How does an antibody grip a small protein whose surface mixes acids, bases and patches of hydrocarbon? That was the problem posed by a bacterial YheU family protein, at a largely helical site where charged groups lay close to nonpolar ones. All structures and binding effects here were estimated by computation, and none was tested experimentally.

The target: MIIPWDMLEPDTLKQLIEEFVSRDGTDNGYDESMESKVEKISHQLKTGDLIVVFDPIMDSSNIISKQQAEEIYNNS

The starting antibody Fv: VH: EVQLVQSGAEVKKPGESLRISCKGSGYTFTDYEIEWVRQMPGKGLEWMGDISSSGSFLTYSPSFQGHVTISADKSISTAYLQWSSLKASDTAMYYCARTDIIRGDFFDYWGQGTLVTVSS VL: DIVMTQTPLSLPVTPGEPASISCKSSQSLLPEYSINQQLTWYLQKPGQSPQLLIYWASNRESGVPDRFSGSGSGTDFTLKISRVEAEDVGVYYCQNTRESPFTFGQGTKLEIK

Modelled complex:
Amino acid sequence: MIIPWDMLEPDTLKQLIEEFVSRDGTDNGYDESMESKVEKISHQLKTGDLIVVFDPIMDSSNIISKQQAEEIYNNS
Amino acid sequence: EVQLVQSGAEVKKPGESLRISCKGSGYTFTDYEIEWVRQMPGKGLEWMGDISSSGSFLTYSPSFQGHVTISADKSISTAYLQWSSLKASDTAMYYCARTDIIRGDFFDYWGQGTLVTVSS
Amino acid sequence: DIVMTQTPLSLPVTPGEPASISCKSSQSLLPEYSINQQLTWYLQKPGQSPQLLIYWASNRESGVPDRFSGSGSGTDFTLKISRVEAEDVGVYYCQNTRESPFTFGQGTKLEIK
């Protein structure tokens, strides 16, 4: 289920973004900082390129692309 | 307490270069972006552009693209606004402000302003 | 670019009376996948830097007196002062905070008459 990113408490959203960045582990060895990665995700949430979703079965939130969200929720 | 302290007033001639600064203190600089705003004498506010603390995100208003340079140095919690060649029409008050990268693009704290006067 | 239009541009008020300022945007200020209207209000008192009053159209910033209130959605927004005090004199600006360029309205100069 899609959740508006700005419905989340700021600290909760920050944690979710940091967790997403940590799981993304695709760093090619250059020094892109955690701060730079968080900035990227934050901007993408504001543009709607990334979407917050909640899984009530897993009782967890995740960040997915707009394209993935449209594929999952297009006919629901 | 949160503070944004800008460099002092400048009196310059057309064609001269200038860099003004905005130093943040009392908060985690890397949690915020710095915004630049121009106010021409007797006029309203104009958004010029912004920069993330890392320098990774830098956006200019189309009206200012190519006319100014915005940069940041997070090691000293400072953002900069720079002209390579000032014009008389650059005479204005320049403000910096900050925005929280998580909460949104509203400008919660503003610097005191830097008056730039460009006269021949 | 989102155009922000304020009315009135000049607002003389008797102390103790209410004041109302309109701000209209050329496009909706509610982003996709968001719940908060991205409209922000500032006050610039004479000789001072602007200060934040209201964010997300209706959220009062900490330290702002409760006589200030914001409302509206989409493209139509209003700032109200329930009882104007002398310290409220200055220029009020609305701002598009939805997307860059983060354009301002022209300003509304509130004066005591």
């Amino acid at each position: 289920m899609i959740i508006p990113w700005d419905m989340l408490e700021p600290d909760t959203l920050k944690q979710l973004i940091e967790e997403f960045v940590s799981r993304d582990g695709t760093d090619n060895g250059y020094d892109e900082s955690m701060e730079s990665k968080v900035e990227k995700i934050s901007h993408q949430l504001k543009t709607g390129d990334l979407i917050v979703v909640f899984d009530p079965i897993m009782d967890s939130s995740n960040i997915i692309s707009k394209q993935q969200a449209e594929e999952i929720y297009n006919n629901s | 307490e949160v503070q944004l302290v800008q460099s002092g007033a400048e009196v310059k001639k057309p064609g001269e270069s200038l860099r003004i600064s905005c130093k943040g203190s009392g908060y985690t600089f890397t949690d915020y972006e710095i915004e630049w705003v121009r106010q021409m004498p007797g006029k309203g506010l104009e958004w010029m552009g912004d920069i993330s603390s890392s320098g990774s995100f830098l956006t200019y208003s189309p009206s200012f693209q190519g006319h100014v340079t915005i940069s940041a140095d997070k090691s000293i919690s400072t953002a900069y606004l720079q002209w390579s060649s000032l014009k008389a029409s650059d005479t204005a008050m320049y403000y910096c402000a900050r925005t929280d990268i998580i909460r949104g693009d509203f400008f919660d704290y503003w610097g005191q302003g830097t008056l730039v006067t460009v006269s021949s | 670019d989102i155009v922000m239009t304020q009315t009135p541009l000049s607002l003389p008020v008797t102390p103790g009376e209410p004041a109302s300022i309109s701000c209209k945007s050329s496009q909706s200020l509610l982003p996709e996948y968001s719940i908060n209207q991205q409209l922000t209000w500032y006050l610039q008192k004479p000789g001072q830097s602007p200060q934040l009053l209201i964010y997300w159209a209706s959220n009062r910033e900490s330290g702002v007196p409760d006589r200030f209130s914001g409302s509206g959605s989409g493209t139509d927004f209003t700032l109200k002062i329930s009882r104007v005090e002398a310290e409220d004199v200055g220029v009020y600006y609305c701002q598009n905070t939805r997307e860059s360029p983060f354009t301002f309205g022209q300003g509304t100069k509130l004066e005591i008459k």

The prefixes H: and L: mark the binder's heavy and light chains, numbered sequentially along each, and bare residues belong to the target. Each mutant was made from the incumbent, the best design so far, and compared with it.

## Mutant 1: two loops

We begin with H:I101R in CDR-H3 and L:S34N in CDR-L1, which together left predicted binding essentially unchanged. The arginine kept the isoleucine's contact with E39 and its backbone hydrogen bond to K46, and reached S42, but formed no salt bridge. The asparagine traded a hydrogen bond to W5 for one to D6. Neither edit was kept.

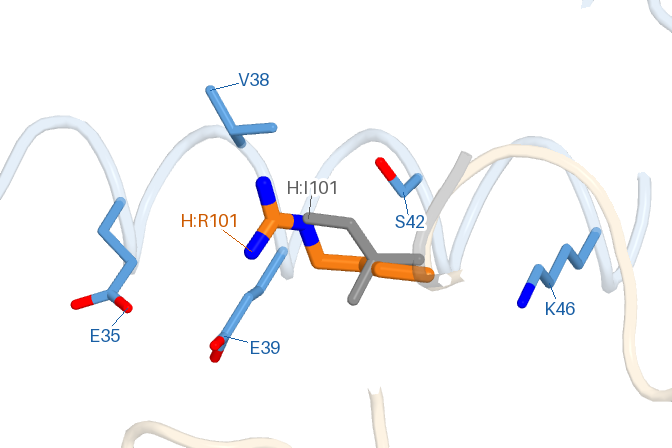
H:I101R near E39, S42 and K46, with the old side chain gray, the new one orange and target residues blue. In every panel, a dashed line is a polar contact in that particular model; the discussion ignores those that don't recur across predictions.

## Mutant 2: tyrosine and leucine

With H:F57Y in CDR-H2 and H:I101L, predicted binding was stronger. The phenylalanine had touched E39, K40 and H43, whereas the tyrosine rested on H43 alone. The leucine added S42, and nearby H:S54 and H:S56 gained hydrogen bonds to E39. Better engagement of that carboxylate may have helped, though neither edit could be credited alone. This became the incumbent.

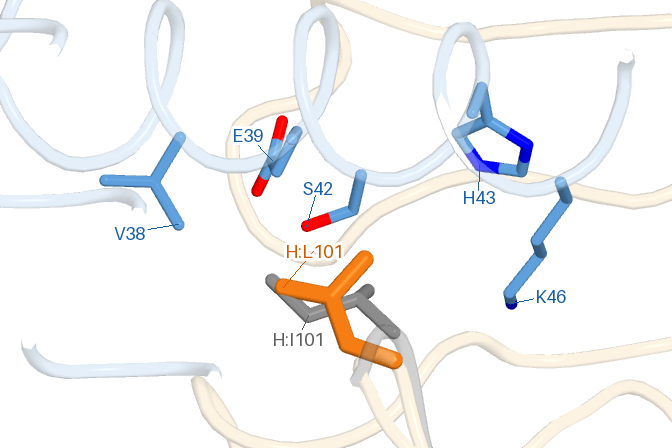
H:I101L beside E39, S42, H43 and K46.

## Mutant 3: trimming CDR-L1

L:I35V was predicted to be harmless, with no gain. Valine lay against P4, D6 and M7 just as isoleucine had, and preserved the backbone hydrogen bond to D6. The extra carbon seemed dispensable, but the incumbent stayed.

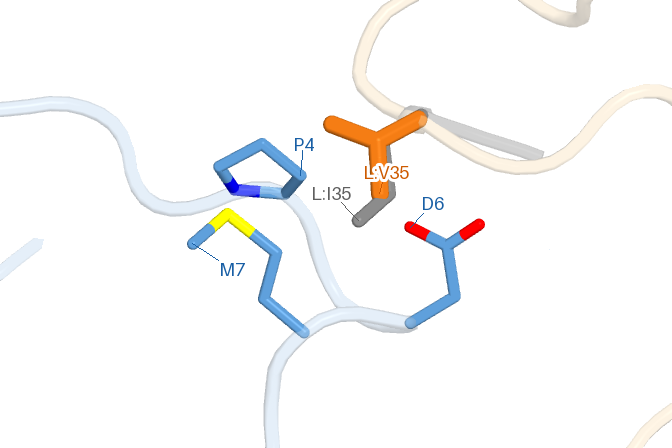
L:I35V against P4, D6 and M7.

## Mutant 4: valine and arginine

Pairing H:L101V with L:Y33R in CDR-L1 made a design less likely to bind, by the model. The shorter valine no longer reached S42. The arginine still touched I2 and I51, but brought a charge to nonpolar neighbors, and L:E32 lost its salt bridge to K66. Either edit could have been responsible, and both were dropped.

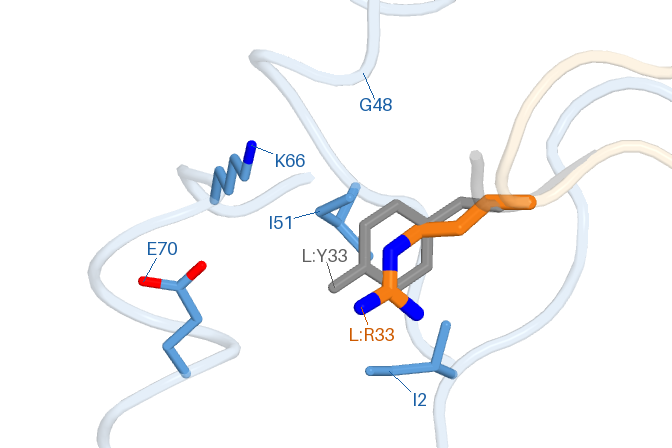
L:Y33R near I2, I51 and K66.

## Mutant 5: removing a side chain

H:R103G, in CDR-H3, ranked about level with the incumbent. The arginine's contact with P10 disappeared, while the backbones of the glycine and H:D100 gained hydrogen bonds to K46. Loss and gain may have balanced, and the edit was set aside.

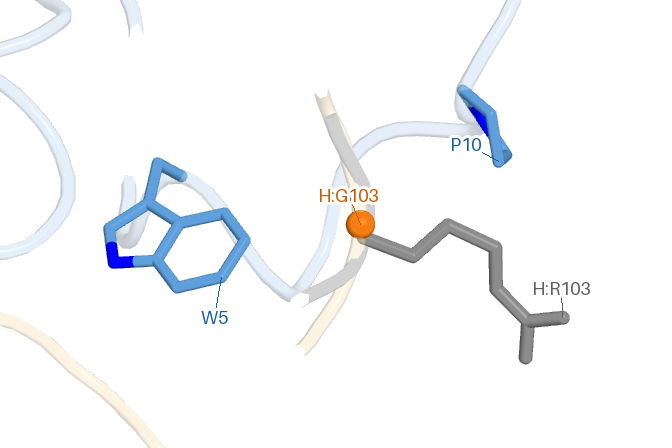
H:R103G near W5 and P10.

## Mutant 6: a ring in CDR-H3

H:I102F improved predicted binding. Isoleucine had sat against P10, L13 and K14; phenylalanine held these and extended to I17 and V38. Next door, the H:L101 backbone gained a hydrogen bond to S42. The larger ring presumably filled this hydrophobic pocket more completely, and the mutant took over as incumbent.

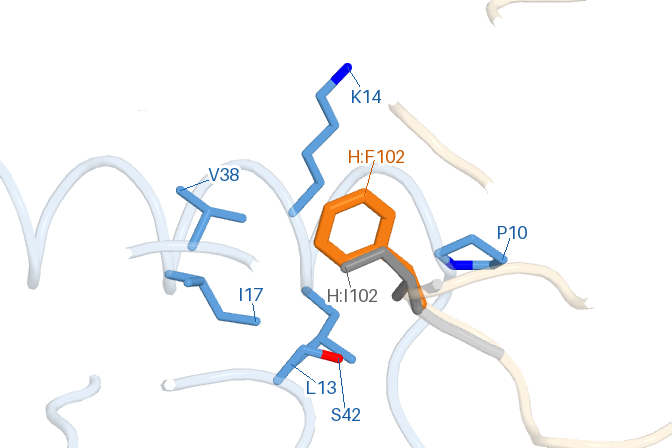
H:I102F among P10, L13, K14, I17 and V38.

## Mutant 7: back to CDR-L1

On the new background, L:I35V made no appreciable difference to predicted binding. Both side chains touched P4 and M7, and the backbone bond to D6 survived. Isoleucine remained in place.

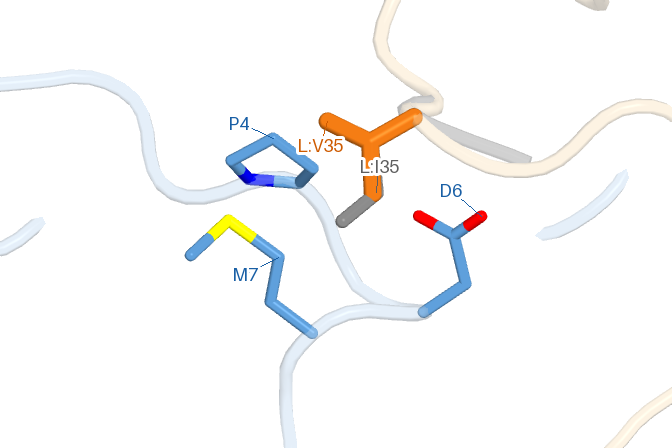
L:I35V beside P4, D6 and M7.

## Mutant 8: moving a branch

The reversion H:L101I ranked neither better nor worse. Isoleucine reproduced leucine's contacts with E39 and S42 and its backbone bonds to S42 and K46, although H:E33 let go of H43. Leucine stayed. The tie hinted that the tyrosine had mattered more in mutant 2, but the background had since changed.

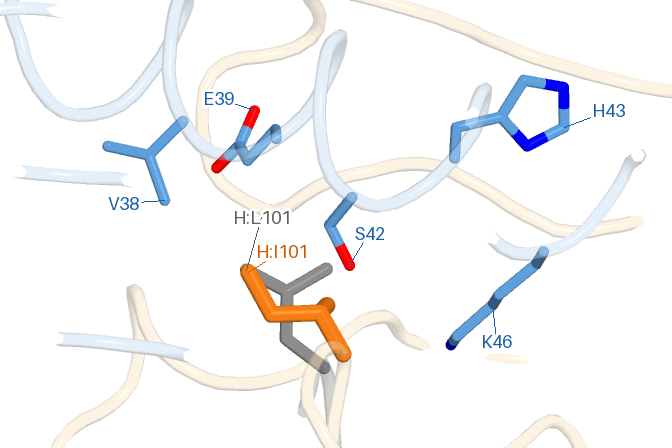
H:L101I near E39, S42 and K46.

## Mutant 9: lysine in CDR-H2

Would a positive charge suit the acidic E39? H:S52K was predicted to be harmful. Serine had hydrogen-bonded to that carboxylate, whereas lysine merely leaned against it, with no salt bridge. H:E33 also lost H43, though H:Y57 gained a hydrogen bond there. Lysine was probably too long for a spot that fitted a small hydroxyl, and it was discarded.

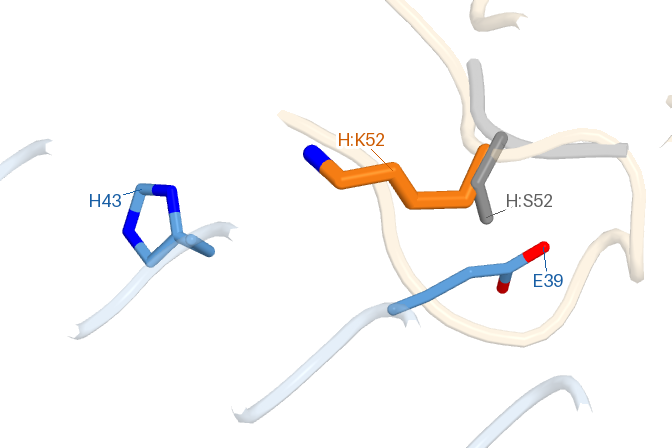
H:S52K next to E39 and H43.

## Mutant 10: glycine revisited

H:R103G returned, now beside H:F102, and was predicted to be helpful. As before, the arginine's contact with P10 gave way to backbone bonds from the glycine and H:D100 to K46. This time H:D100 also settled against P10. Perhaps a flexible glycine paid off only once the ring anchored the loop. The mutant became the incumbent.

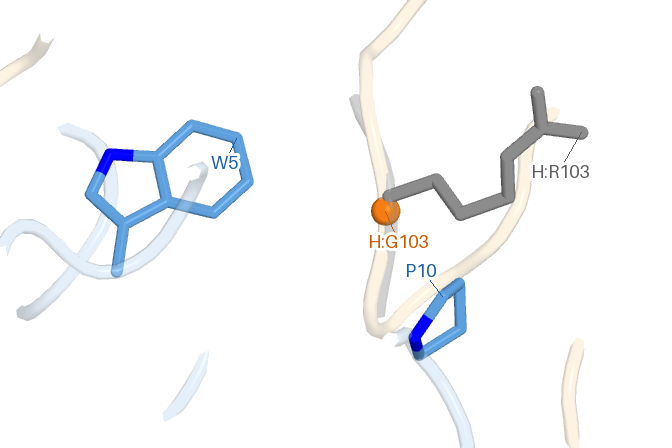
H:R103G with target residues W5 and P10.

## Mutant 11: either side of the CDR-H3 tip

H:D100P with H:G104K sharply reduced predicted binding. Proline retained the backbone bond to K46 but lost P10. The glycine had only grazed W5, and the lysine found no stable partner. Meanwhile, H:G103 lost its bond to K46. Both edits restricted backbone freedom and may have distorted the loop, but their effects could not be separated. Neither survived.

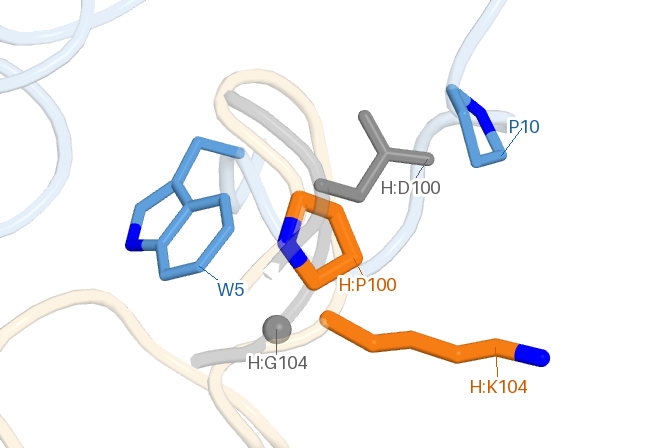
H:D100P and H:G104K near W5 and P10.

## Mutant 12: a longer acid

For H:D31E in CDR-H1, predicted binding was about the same. Glutamate preserved aspartate's salt bridge with K14 but approached the like-charged D11, possibly offsetting new contacts that other binder residues made with E35. Aspartate was retained.

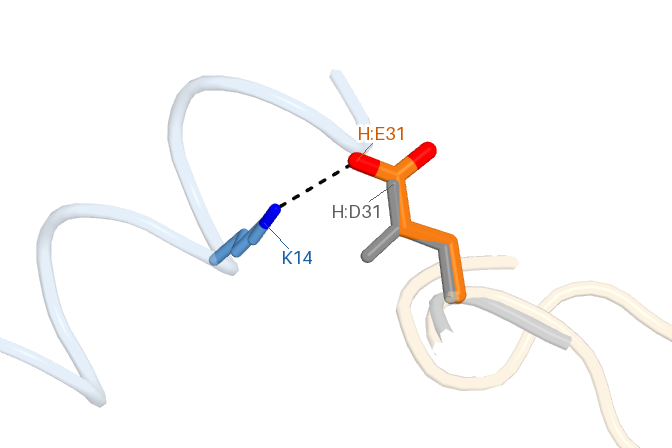
H:D31E facing K14.

## Mutant 13: charges for rings

The combination of H:F102D and L:W56R, in CDR-L2, ranked far worse. Aspartate touched K14 and hydrogen-bonded to S42, but abandoned P10, L13, I17 and V38. Tryptophan had rested on D6, which arginine scarcely brushed. Emptying the hydrophobic pocket was a plausible cause, although the light-chain edit may have contributed. The incumbent stood.

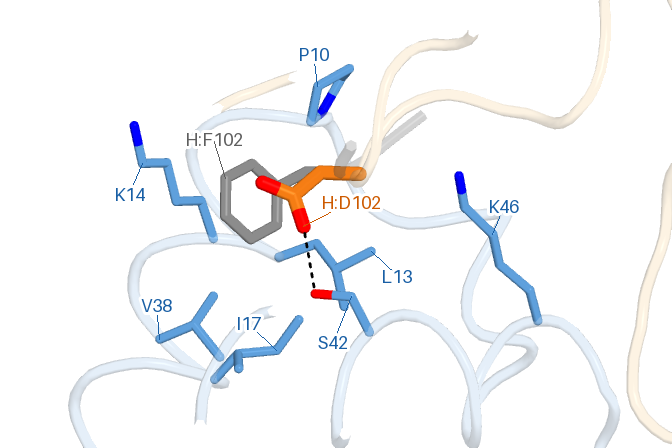
H:F102D amid P10, L13, K14, I17, V38 and S42.

## Mutant 14: adding a hydroxyl

H:F102Y was about as likely to bind as the incumbent, by the model. Tyrosine covered the same pocket, apart from S42, and its hydroxyl gained no hydrogen bond to the target. The ring appeared to be what counted, and phenylalanine stayed.

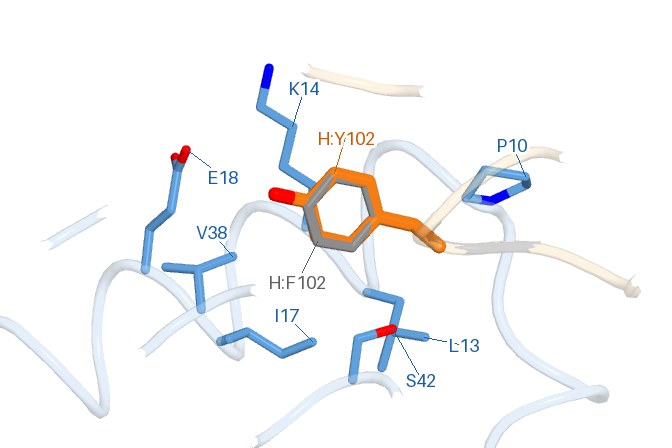
H:F102Y among P10, L13, K14, I17 and V38.

## Mutant 15: reversing a charge

L:E32R, in CDR-L1, left predicted binding practically unchanged. Glutamate had formed a salt bridge with K66 while sitting near the acidic E70; arginine paired with E70 instead. With both charges on offer, either seemed acceptable, and the edit was not adopted.

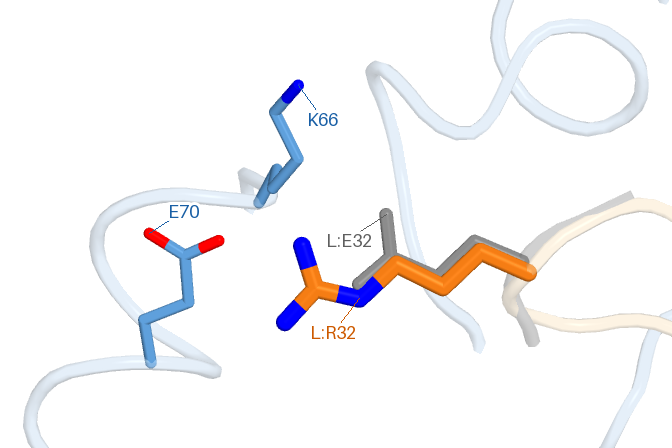
L:E32R near K66 and E70.

## What the target wanted

The best design overall was mutant 10, carrying H:F57Y, H:I101L, H:I102F and H:R103G. It ranked far better than the start, and its interface was modeled with confidence.

Its sequence: VH: EVQLVQSGAEVKKPGESLRISCKGSGYTFTDYEIEWVRQMPGKGLEWMGDISSSGSYLTYSPSFQGHVTISADKSISTAYLQWSSLKASDTAMYYCARTDLFGGDFFDYWGQGTLVTVSS VL: DIVMTQTPLSLPVTPGEPASISCKSSQSLLPEYSINQQLTWYLQKPGQSPQLLIYWASNRESGVPDRFSGSGSGTDFTLKISRVEAEDVGVYYCQNTRESPFTFGQGTKLEIK

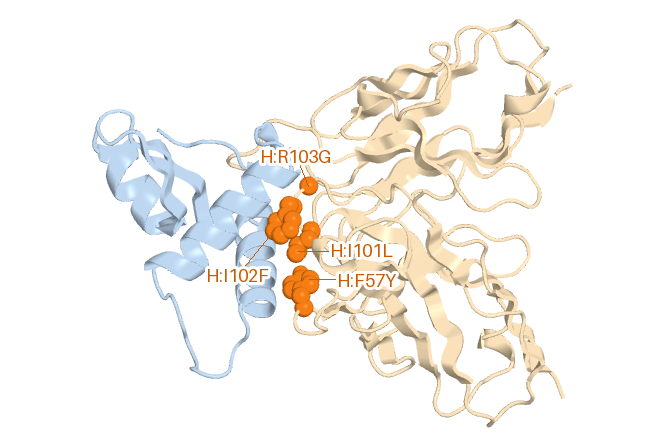
The final complex, with the target pale blue, the binder pale orange and side chains that differ from the start as orange spheres.

So what did the predictions favor? At the center, they favored an aromatic ring at H:102, filling the pocket of P10, L13, K14, I17 and V38. Leucine or isoleucine served at H:101, and glycine at H:103 helped once the ring was present, as the loop backbone bonded to K46. The serines of CDR-H2 supplied small hydroxyls for E39, while H:Y57 lay on H43. Acids at H:31 and H:105 met K14 and K46.

On the light chain, L:Y33 covered I2 and I51, L:N36 hydrogen-bonded to D6, L:35 accepted isoleucine or valine, and L:32 took either charge.

The models argued against lysine at H:52. With less certainty, because those edits came in pairs, they also discouraged replacing interface aromatics with charged residues, shortening H:101 and stiffening CDR-H3. A nearby opposite charge was not enough to justify a side chain; it also had to fit.